# Fitting a minibinder to a STAS/SEC14 domain surface

How can one small protein cover a spread of greasy side chains while also satisfying the polar backbone of an exposed strand? That is the problem posed by this site on a STAS/SEC14 domain-containing protein from Cyanophyceae. All structures and binding outcomes here come from computed models of the complex, not from measurements.

Target sequence: MIRLLSMDANNVIGVLIKGNVNPKDFELVTNFIRGVEENYEFLRIYVEIEGIEGFSLETIIKEFEFTLSQFHRFEKEAIVIDTKLIESLENMKDLLVAGVKVKCFPFEDRCQARCWILS

Starting binder, 72 residues: MTEKEYAKIFFKEFRRQLIEILKVQNGGEVDESDDPALIIKDSNFLKVAKIHAKLLHRFNKLIRYLEKKRKN

The binder's first helix lies against target Leu57, Ile60, Ile61, Phe64 and Leu68. Its short strand pairs with the target strand around Phe55, and its second helix runs past target Leu85, Met92, Leu95 and Phe71. Each round mutates the binder and compares the variant with the parent sequence, meaning the best design so far.

## The second helix and the approach to the strand

Does His52→Tyr affect how the binder holds the target? It seems to: predicted binding weakens sharply, and the mutation is dropped. Binder His52 hydrogen-bonds to target Glu63 and rests against target Phe64. With tyrosine there, the binder cannot be placed reliably. The longer side chain may be unable to reproduce that hydrogen bond in the space available.

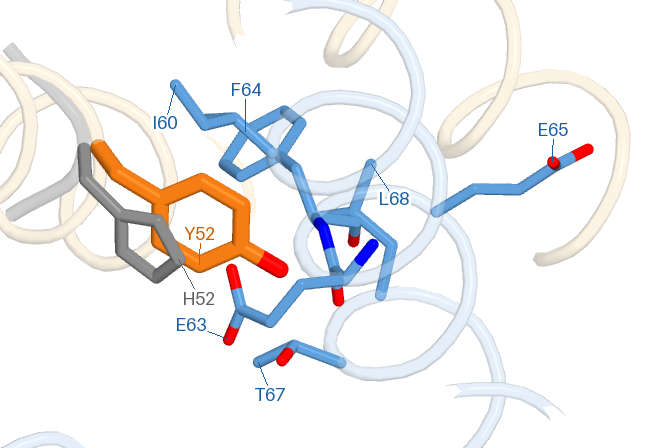
His52→Tyr overlaid on the parent's pose near target Glu63 and Phe64, with the old side chain gray, the new one orange and target residues blue. The close-ups each come from a single predicted structure, whose polar contacts are dashed; the text follows the consensus of the predictions, so the two can differ.

Would Lys41→Thr with Asn60→Val hurt binding? No, the pair is predicted to help, and both mutations enter the parent sequence. Binder position 41 only grazes the target before and after, while position 60 keeps its contact with target Phe71 and loses that with Ala98. Threonine suits a strand, and valine is a less polar neighbor for an aromatic ring, so either could account for the gain.

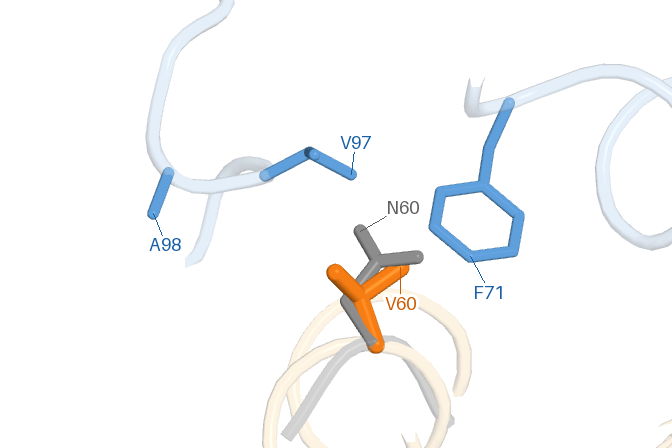
Asn60→Val beside target Phe71, Val97 and Ala98.

After Pro36→Ala, does binding go down? No, it is predicted to go up, and the alanine is kept. The binder's loop proline merely brushes target Ser56 and Glu58, whereas alanine settles against Glu58. Binder Asp35 gains a backbone hydrogen bond to that same residue, although binder Ile39 loses some strand packing. Removing proline's rigid ring plausibly lets the loop line up better with the target backbone.

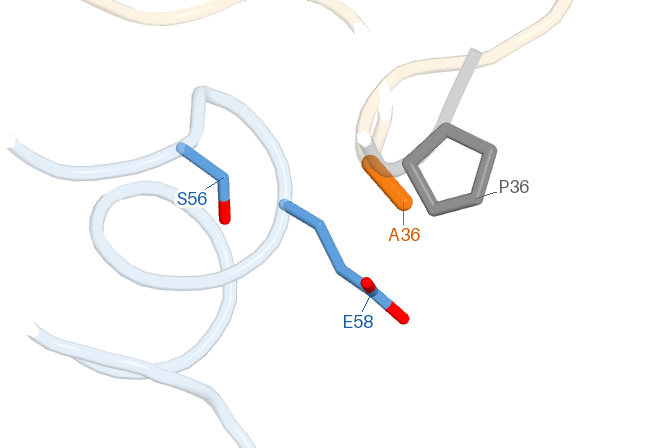
Pro36→Ala beside target Ser56 and Glu58.

## The helical faces and the strand's flanks

Is a variant with Ala7→Trp and His52→Met likely to gain or lose affinity? It is predicted to lose a great deal, so the parent sequence stands. Binder Trp7 reaches target Glu65 and Ser69 as well as Leu68, but Met52 gives up histidine's hydrogen bond to target Glu63 and its packing on Phe64. Binder Phe14 also loses target Ile61 and Phe64. Given the tyrosine result, the missing histidine is a reasonable suspect, though the bulky tryptophan may contribute.

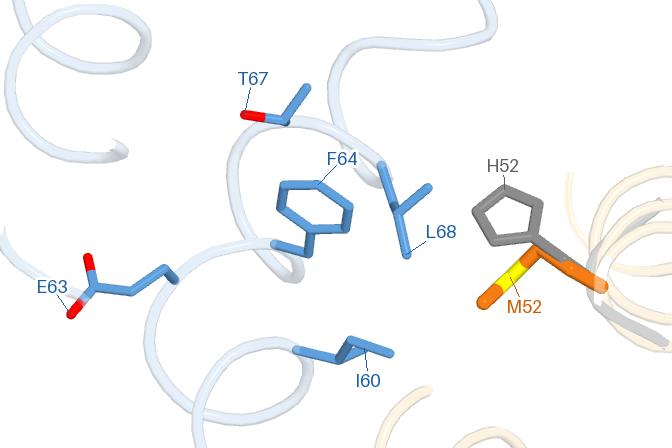
His52→Met near target Glu63, Phe64 and Leu68.

Relative to the parent sequence, would Asp35→Tyr with Leu55→Trp be expected to raise or lower binding? Lower it, most likely, and severely; neither is kept. In the parent, binder Asp35 makes backbone hydrogen bonds with target Leu57 and Glu58, and binder Leu55 leans on target Phe64. The variant yields no trustworthy complex. Either large aromatic ring could crowd a close fit, but their effects cannot be separated.

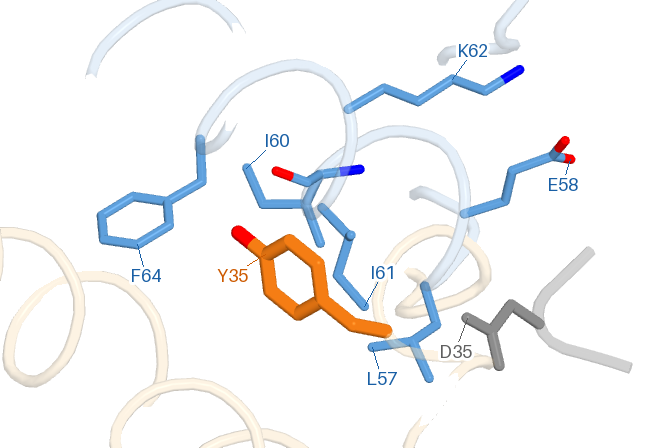
Asp35→Tyr overlaid on the parent's pose near target Leu57, Glu58 and Ile61.

Do Leu46→Tyr and Arg64→Asn together affect binding? They seem to: modelled binding is much weaker, and both are set aside. Binder Leu46 nestles among target Leu85, Ser88 and Leu89, of which tyrosine retains only Ser88. Binder position 64 makes little contact in either form. The whole binder shifts, rearranging the first helix's contacts, perhaps because a rigid phenol fits poorly where leucine sat.

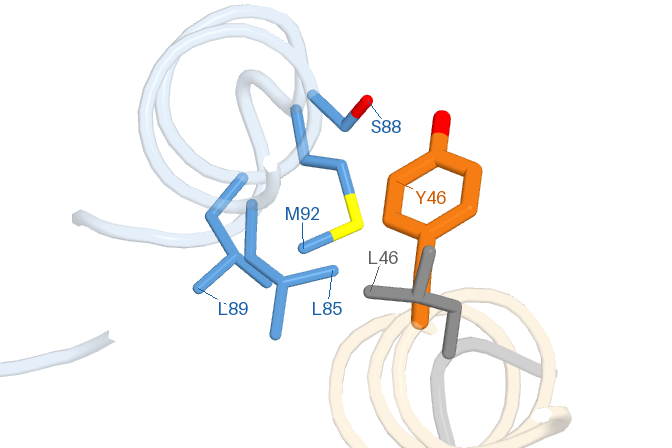
Leu46→Tyr among target Leu85, Ser88, Leu89 and Met92.

Would Asp35→Thr with Ile40→Pro hurt how the binder sticks? Yes, the pair is predicted to hurt badly and is not retained. Both original residues make backbone hydrogen bonds, Asp35 with target Leu57 and Glu58, and Ile40 with target Phe55. The variant has no dependable placement. Proline lacks an amide hydrogen and could break the strand pairing, although threonine may also disturb the loop.

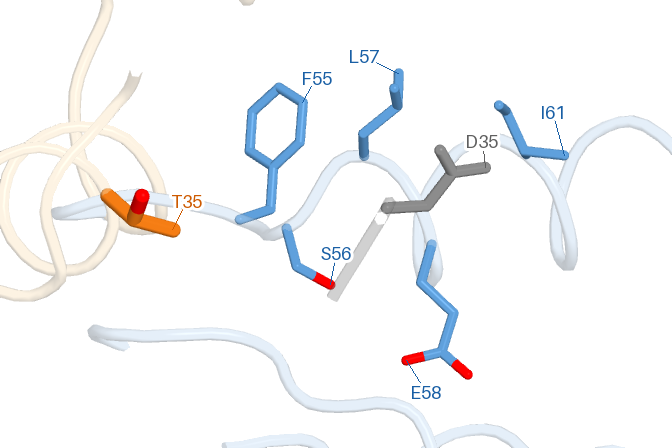
Asp35→Thr overlaid on the parent's pose near target Ser56, Leu57 and Glu58.

After Phe11→Ile and Asp42→Gly, does binding fall? No, it is expected to rise, and both join the parent sequence. Binder position 11 trades target Ile61 for Phe64 and Leu68 while keeping Glu65. Binder Gly42 preserves the backbone hydrogen bond to target Glu53, and binder Leu18 and Ile40 pick up target Ile60. The gain may reflect better helix packing, removal of a negative charge beside a glutamate, or both.

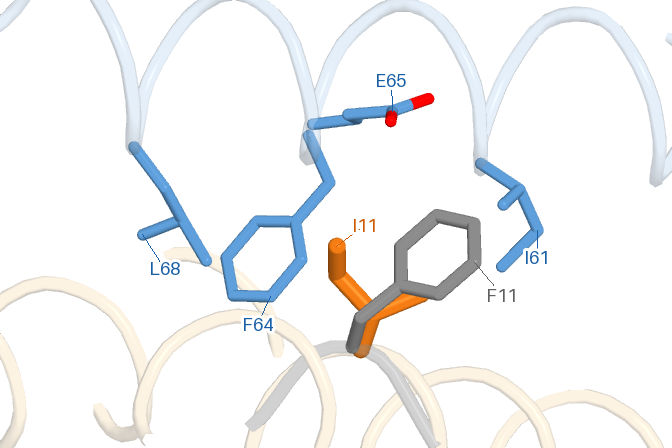
Phe11→Ile among target Ile61, Phe64, Glu65 and Leu68.

## Side chains along the two helices

Is the variant with Leu46→Met and Ile63→Met predicted to gain or lose affinity? Likely neither, so the parent sequence stays. Binder Met46 still touches target Leu85, Ser88 and Leu89, and binder Met63 still meets target Phe71. Flexible, nonpolar methionine apparently follows the surface at position 46 in a way that tyrosine does not.

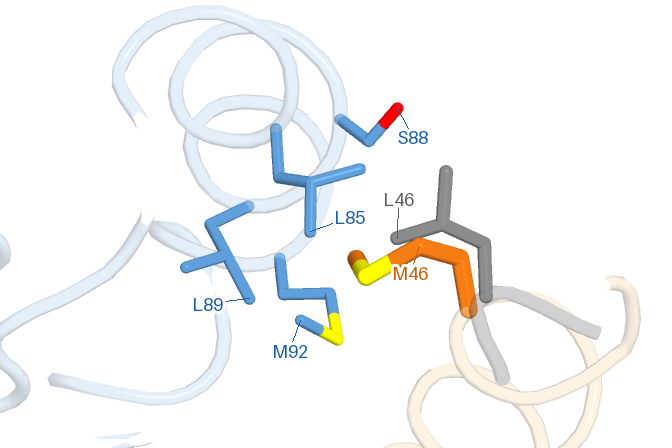
Leu46→Met among target Leu85, Ser88, Leu89 and Met92.

Against the parent sequence, is Phe14→Tyr with Arg64→Lys predicted to raise or lower binding? Neither; modelled binding holds about level, and the pair is not adopted. Tyrosine keeps the ring's contacts with target Ile60, Ile61 and Phe64. Binder Arg64, which in this parent hydrogen-bonds to the backbone of target Ala98, gives way to a lysine that only skims the surface. That bond therefore looks dispensable.

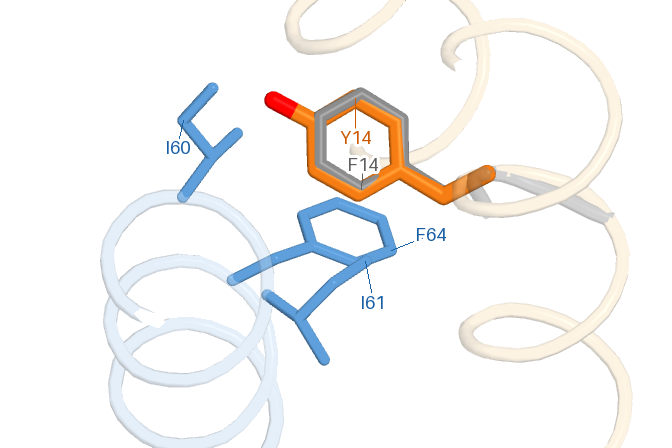
Phe14→Tyr beside target Ile60, Ile61 and Phe64.

Does Leu56→Val affect binding? It doesn't appear to in the prediction, and leucine remains. Valine keeps target Thr67 and adds Phe64, while binder Ile11 loses target Leu68. The neighborhood seems able to repack around a smaller nonpolar group.

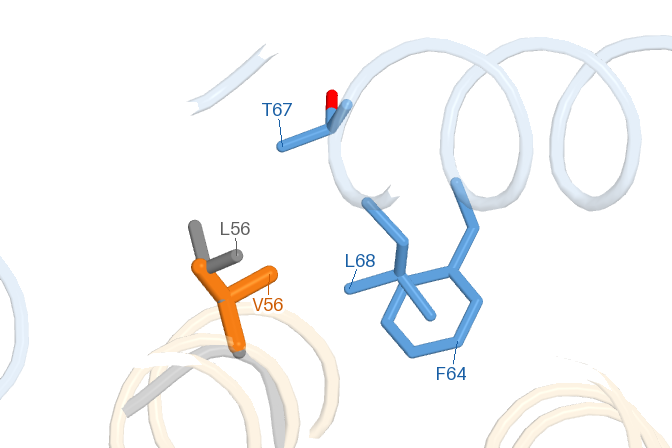
Leu56→Val beside target Phe64, Thr67 and Leu68.

Would Arg64→Glu hurt the binder's grip? No real effect is predicted, and arginine stays. Glutamate loses the hydrogen bond to target Ala98 and finds no lasting contact in its place. Tolerance of a charge reversal suggests an exposed position, where water can replace the bond at little cost.

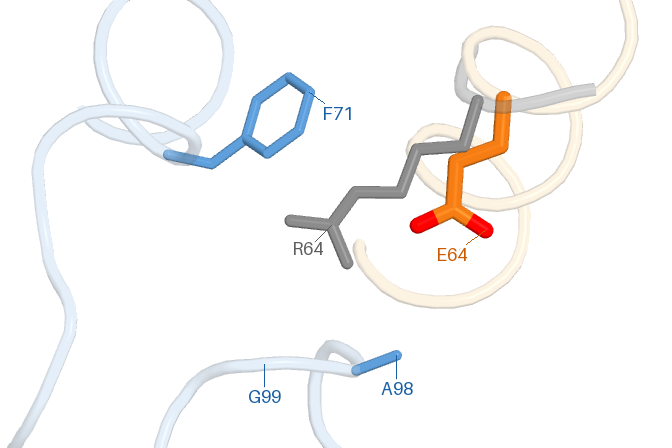
Arg64→Glu near target Phe71, Ala98 and Gly99.

With Ala49→Val and Arg64→Lys, does binding go down? No, it is predicted to stay level, leaving the parent sequence in place. Binder Ala49 sits against target Met92, whereas valine only grazes Met92 and Leu89. Lysine again forfeits the bond to target Ala98, and binder His57 loses its bond to the backbone of target Leu95. The contacts do not explain why these losses cost so little.

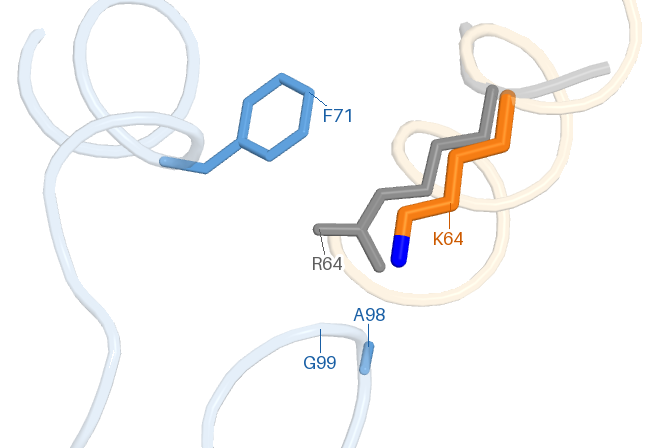
Arg64→Lys near target Phe71, Ala98 and Gly99.

Should Phe14→Tyr with Phe59→Val gain or lose affinity? Affinity is expected to hold, and neither mutation is carried forward. Tyrosine again preserves the packing at binder position 14. Binder Val59 keeps target Leu68 but no longer reaches Phe71. New contacts from binder Arg64 to target Phe71, and from binder Leu56 to target Phe64 and Val97, may compensate.

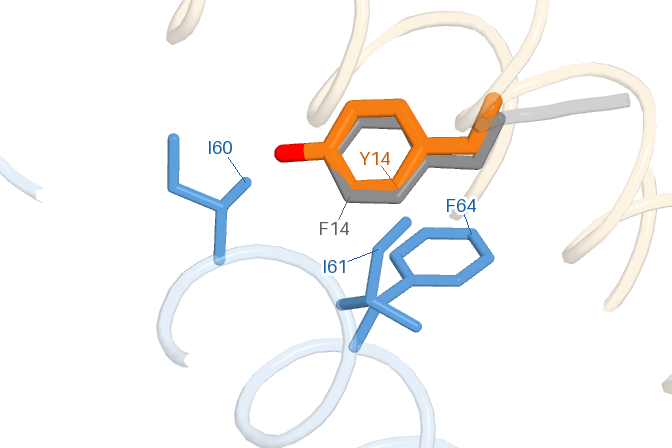
Phe14→Tyr with target Ile60, Ile61 and Phe64.

Compared with the parent sequence, would Phe10→Met be expected to raise or lower binding? Most likely neither, so phenylalanine remains. The ring lies at the fringe of target Phe64 and Leu68. Methionine makes firmer contact with Phe64, but binder Ile19 loses target Leu57, which may make for an even trade.

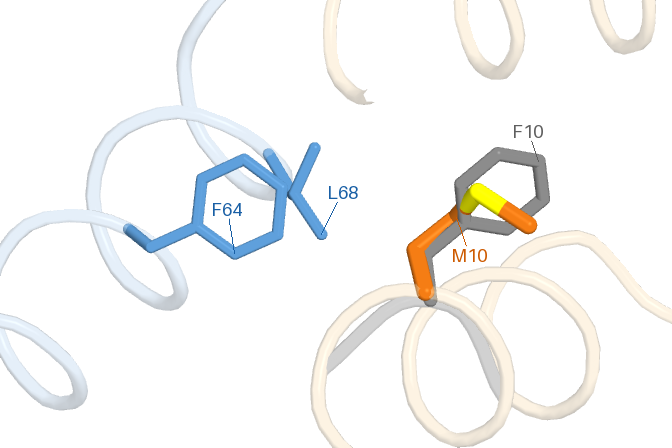
Phe10→Met near target Phe64 and Leu68.

Do Glu3→Tyr and Phe14→Val alter binding? They are not predicted to, and the parent sequence is unchanged. Binder position 3 goes from a glancing contact to none that persists. Binder Val14 retains target Phe64 but gives up Ile60 and Ile61, while binder Val48 gains target Ile60. Such repacking may be why position 14 can do without a ring.

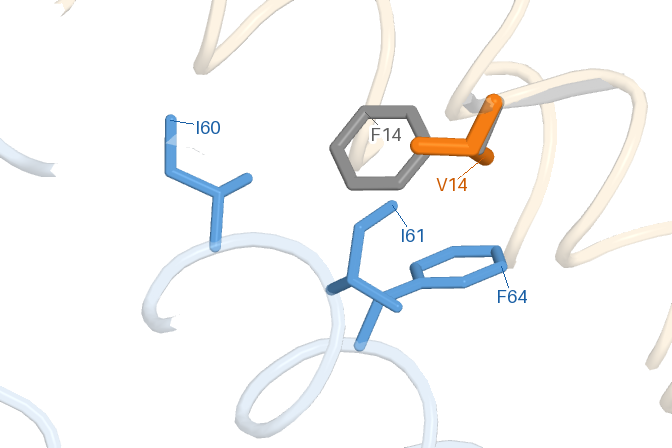
Phe14→Val beside target Ile60, Ile61 and Phe64.

## The paired strand and the patch at target Phe71

Would Ile39→His hurt binding? No, little effect is expected, and isoleucine stays. Histidine keeps target Ser56 and loses Gly54, and binder His57 again loses its bond to target Leu95. The strand's backbone hydrogen bonds come from binder Leu38 and Ile40, which may leave the side chain between them freer to vary.

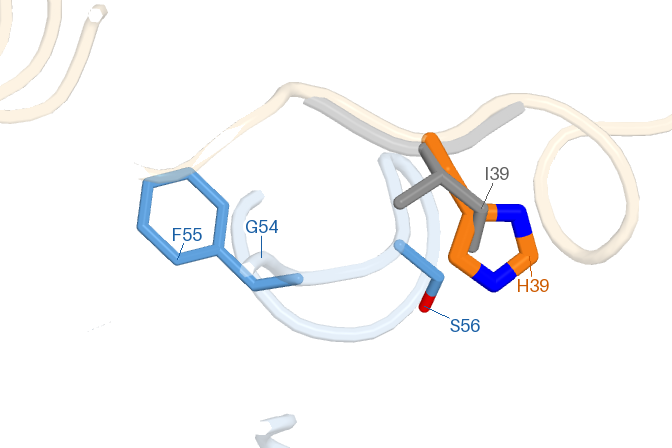
Ile39→His beside target Gly54, Phe55 and Ser56.

After Ile40→Asn and Val60→Ile, does binding drop? Yes, predicted binding drops steeply, and both are rejected. In the parent, binder Ile40 pairs with the backbone of target Phe55 and packs against Phe55 and Ile60, while binder Val60 touches target Phe71 and Ala98. No reliable bound arrangement emerges for the variant. A polar amide in that greasy strand contact is the likelier cause, but neither mutation is tested alone.

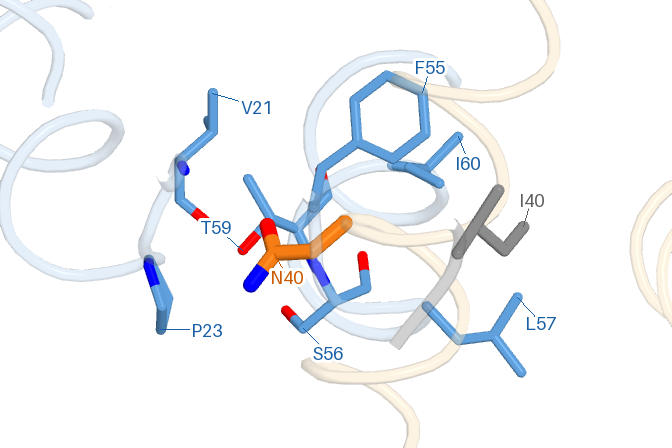
Ile40→Asn overlaid on the parent's pose near target Phe55, Leu57 and Ile60.

## The interface as a whole

The best design carries Phe11→Ile, Pro36→Ala, Lys41→Thr, Asp42→Gly and Asn60→Val. Its interface is modelled with confidence, and its predicted binding is far better than that of the starting binder.

Final sequence: MTEKEYAKIFIKEFRRQLIEILKVQNGGEVDESDDAALIITGSNFLKVAKIHAKLLHRFVKLIRYLEKKRKN

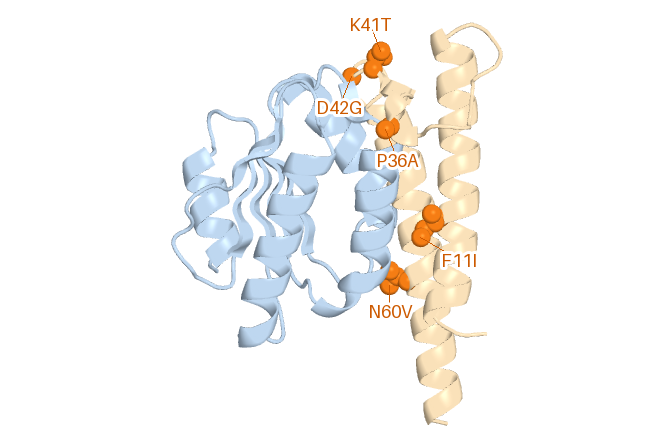
The final complex, with the target pale blue, the binder pale orange and side chains that differ from the start as orange spheres.

What does this target want from a binder? The predictions favor backbone pairing from binder positions 35, 38, 40 and 42 to the target stretch from Glu53 to Glu58, with nonpolar isoleucine at 40 and alanine over proline at 36. They also favor binder His52 facing target Glu63, since both variants lacking it fare much worse. Binder Ile11 with Gly42, and Thr41 with Val60, are supported only as pairs.

Around these anchors, the predictions favor hydrophobic cover of moderate size: binder positions 11, 14, 18 and 55 along the target helix bearing Phe64, leucine or methionine at 46, and nonpolar groups at 59, 60 and 63 near target Phe71. Binder positions 10, 14, 39, 56 and 64 tolerate the substitutions tried.

The clearest thing to avoid is tyrosine at binder position 52. The predictions also caution against methionine there, proline or asparagine at 40, tyrosine or threonine at 35, and bulky aromatics at 7, 46 or 55, though each of these appears only alongside another mutation.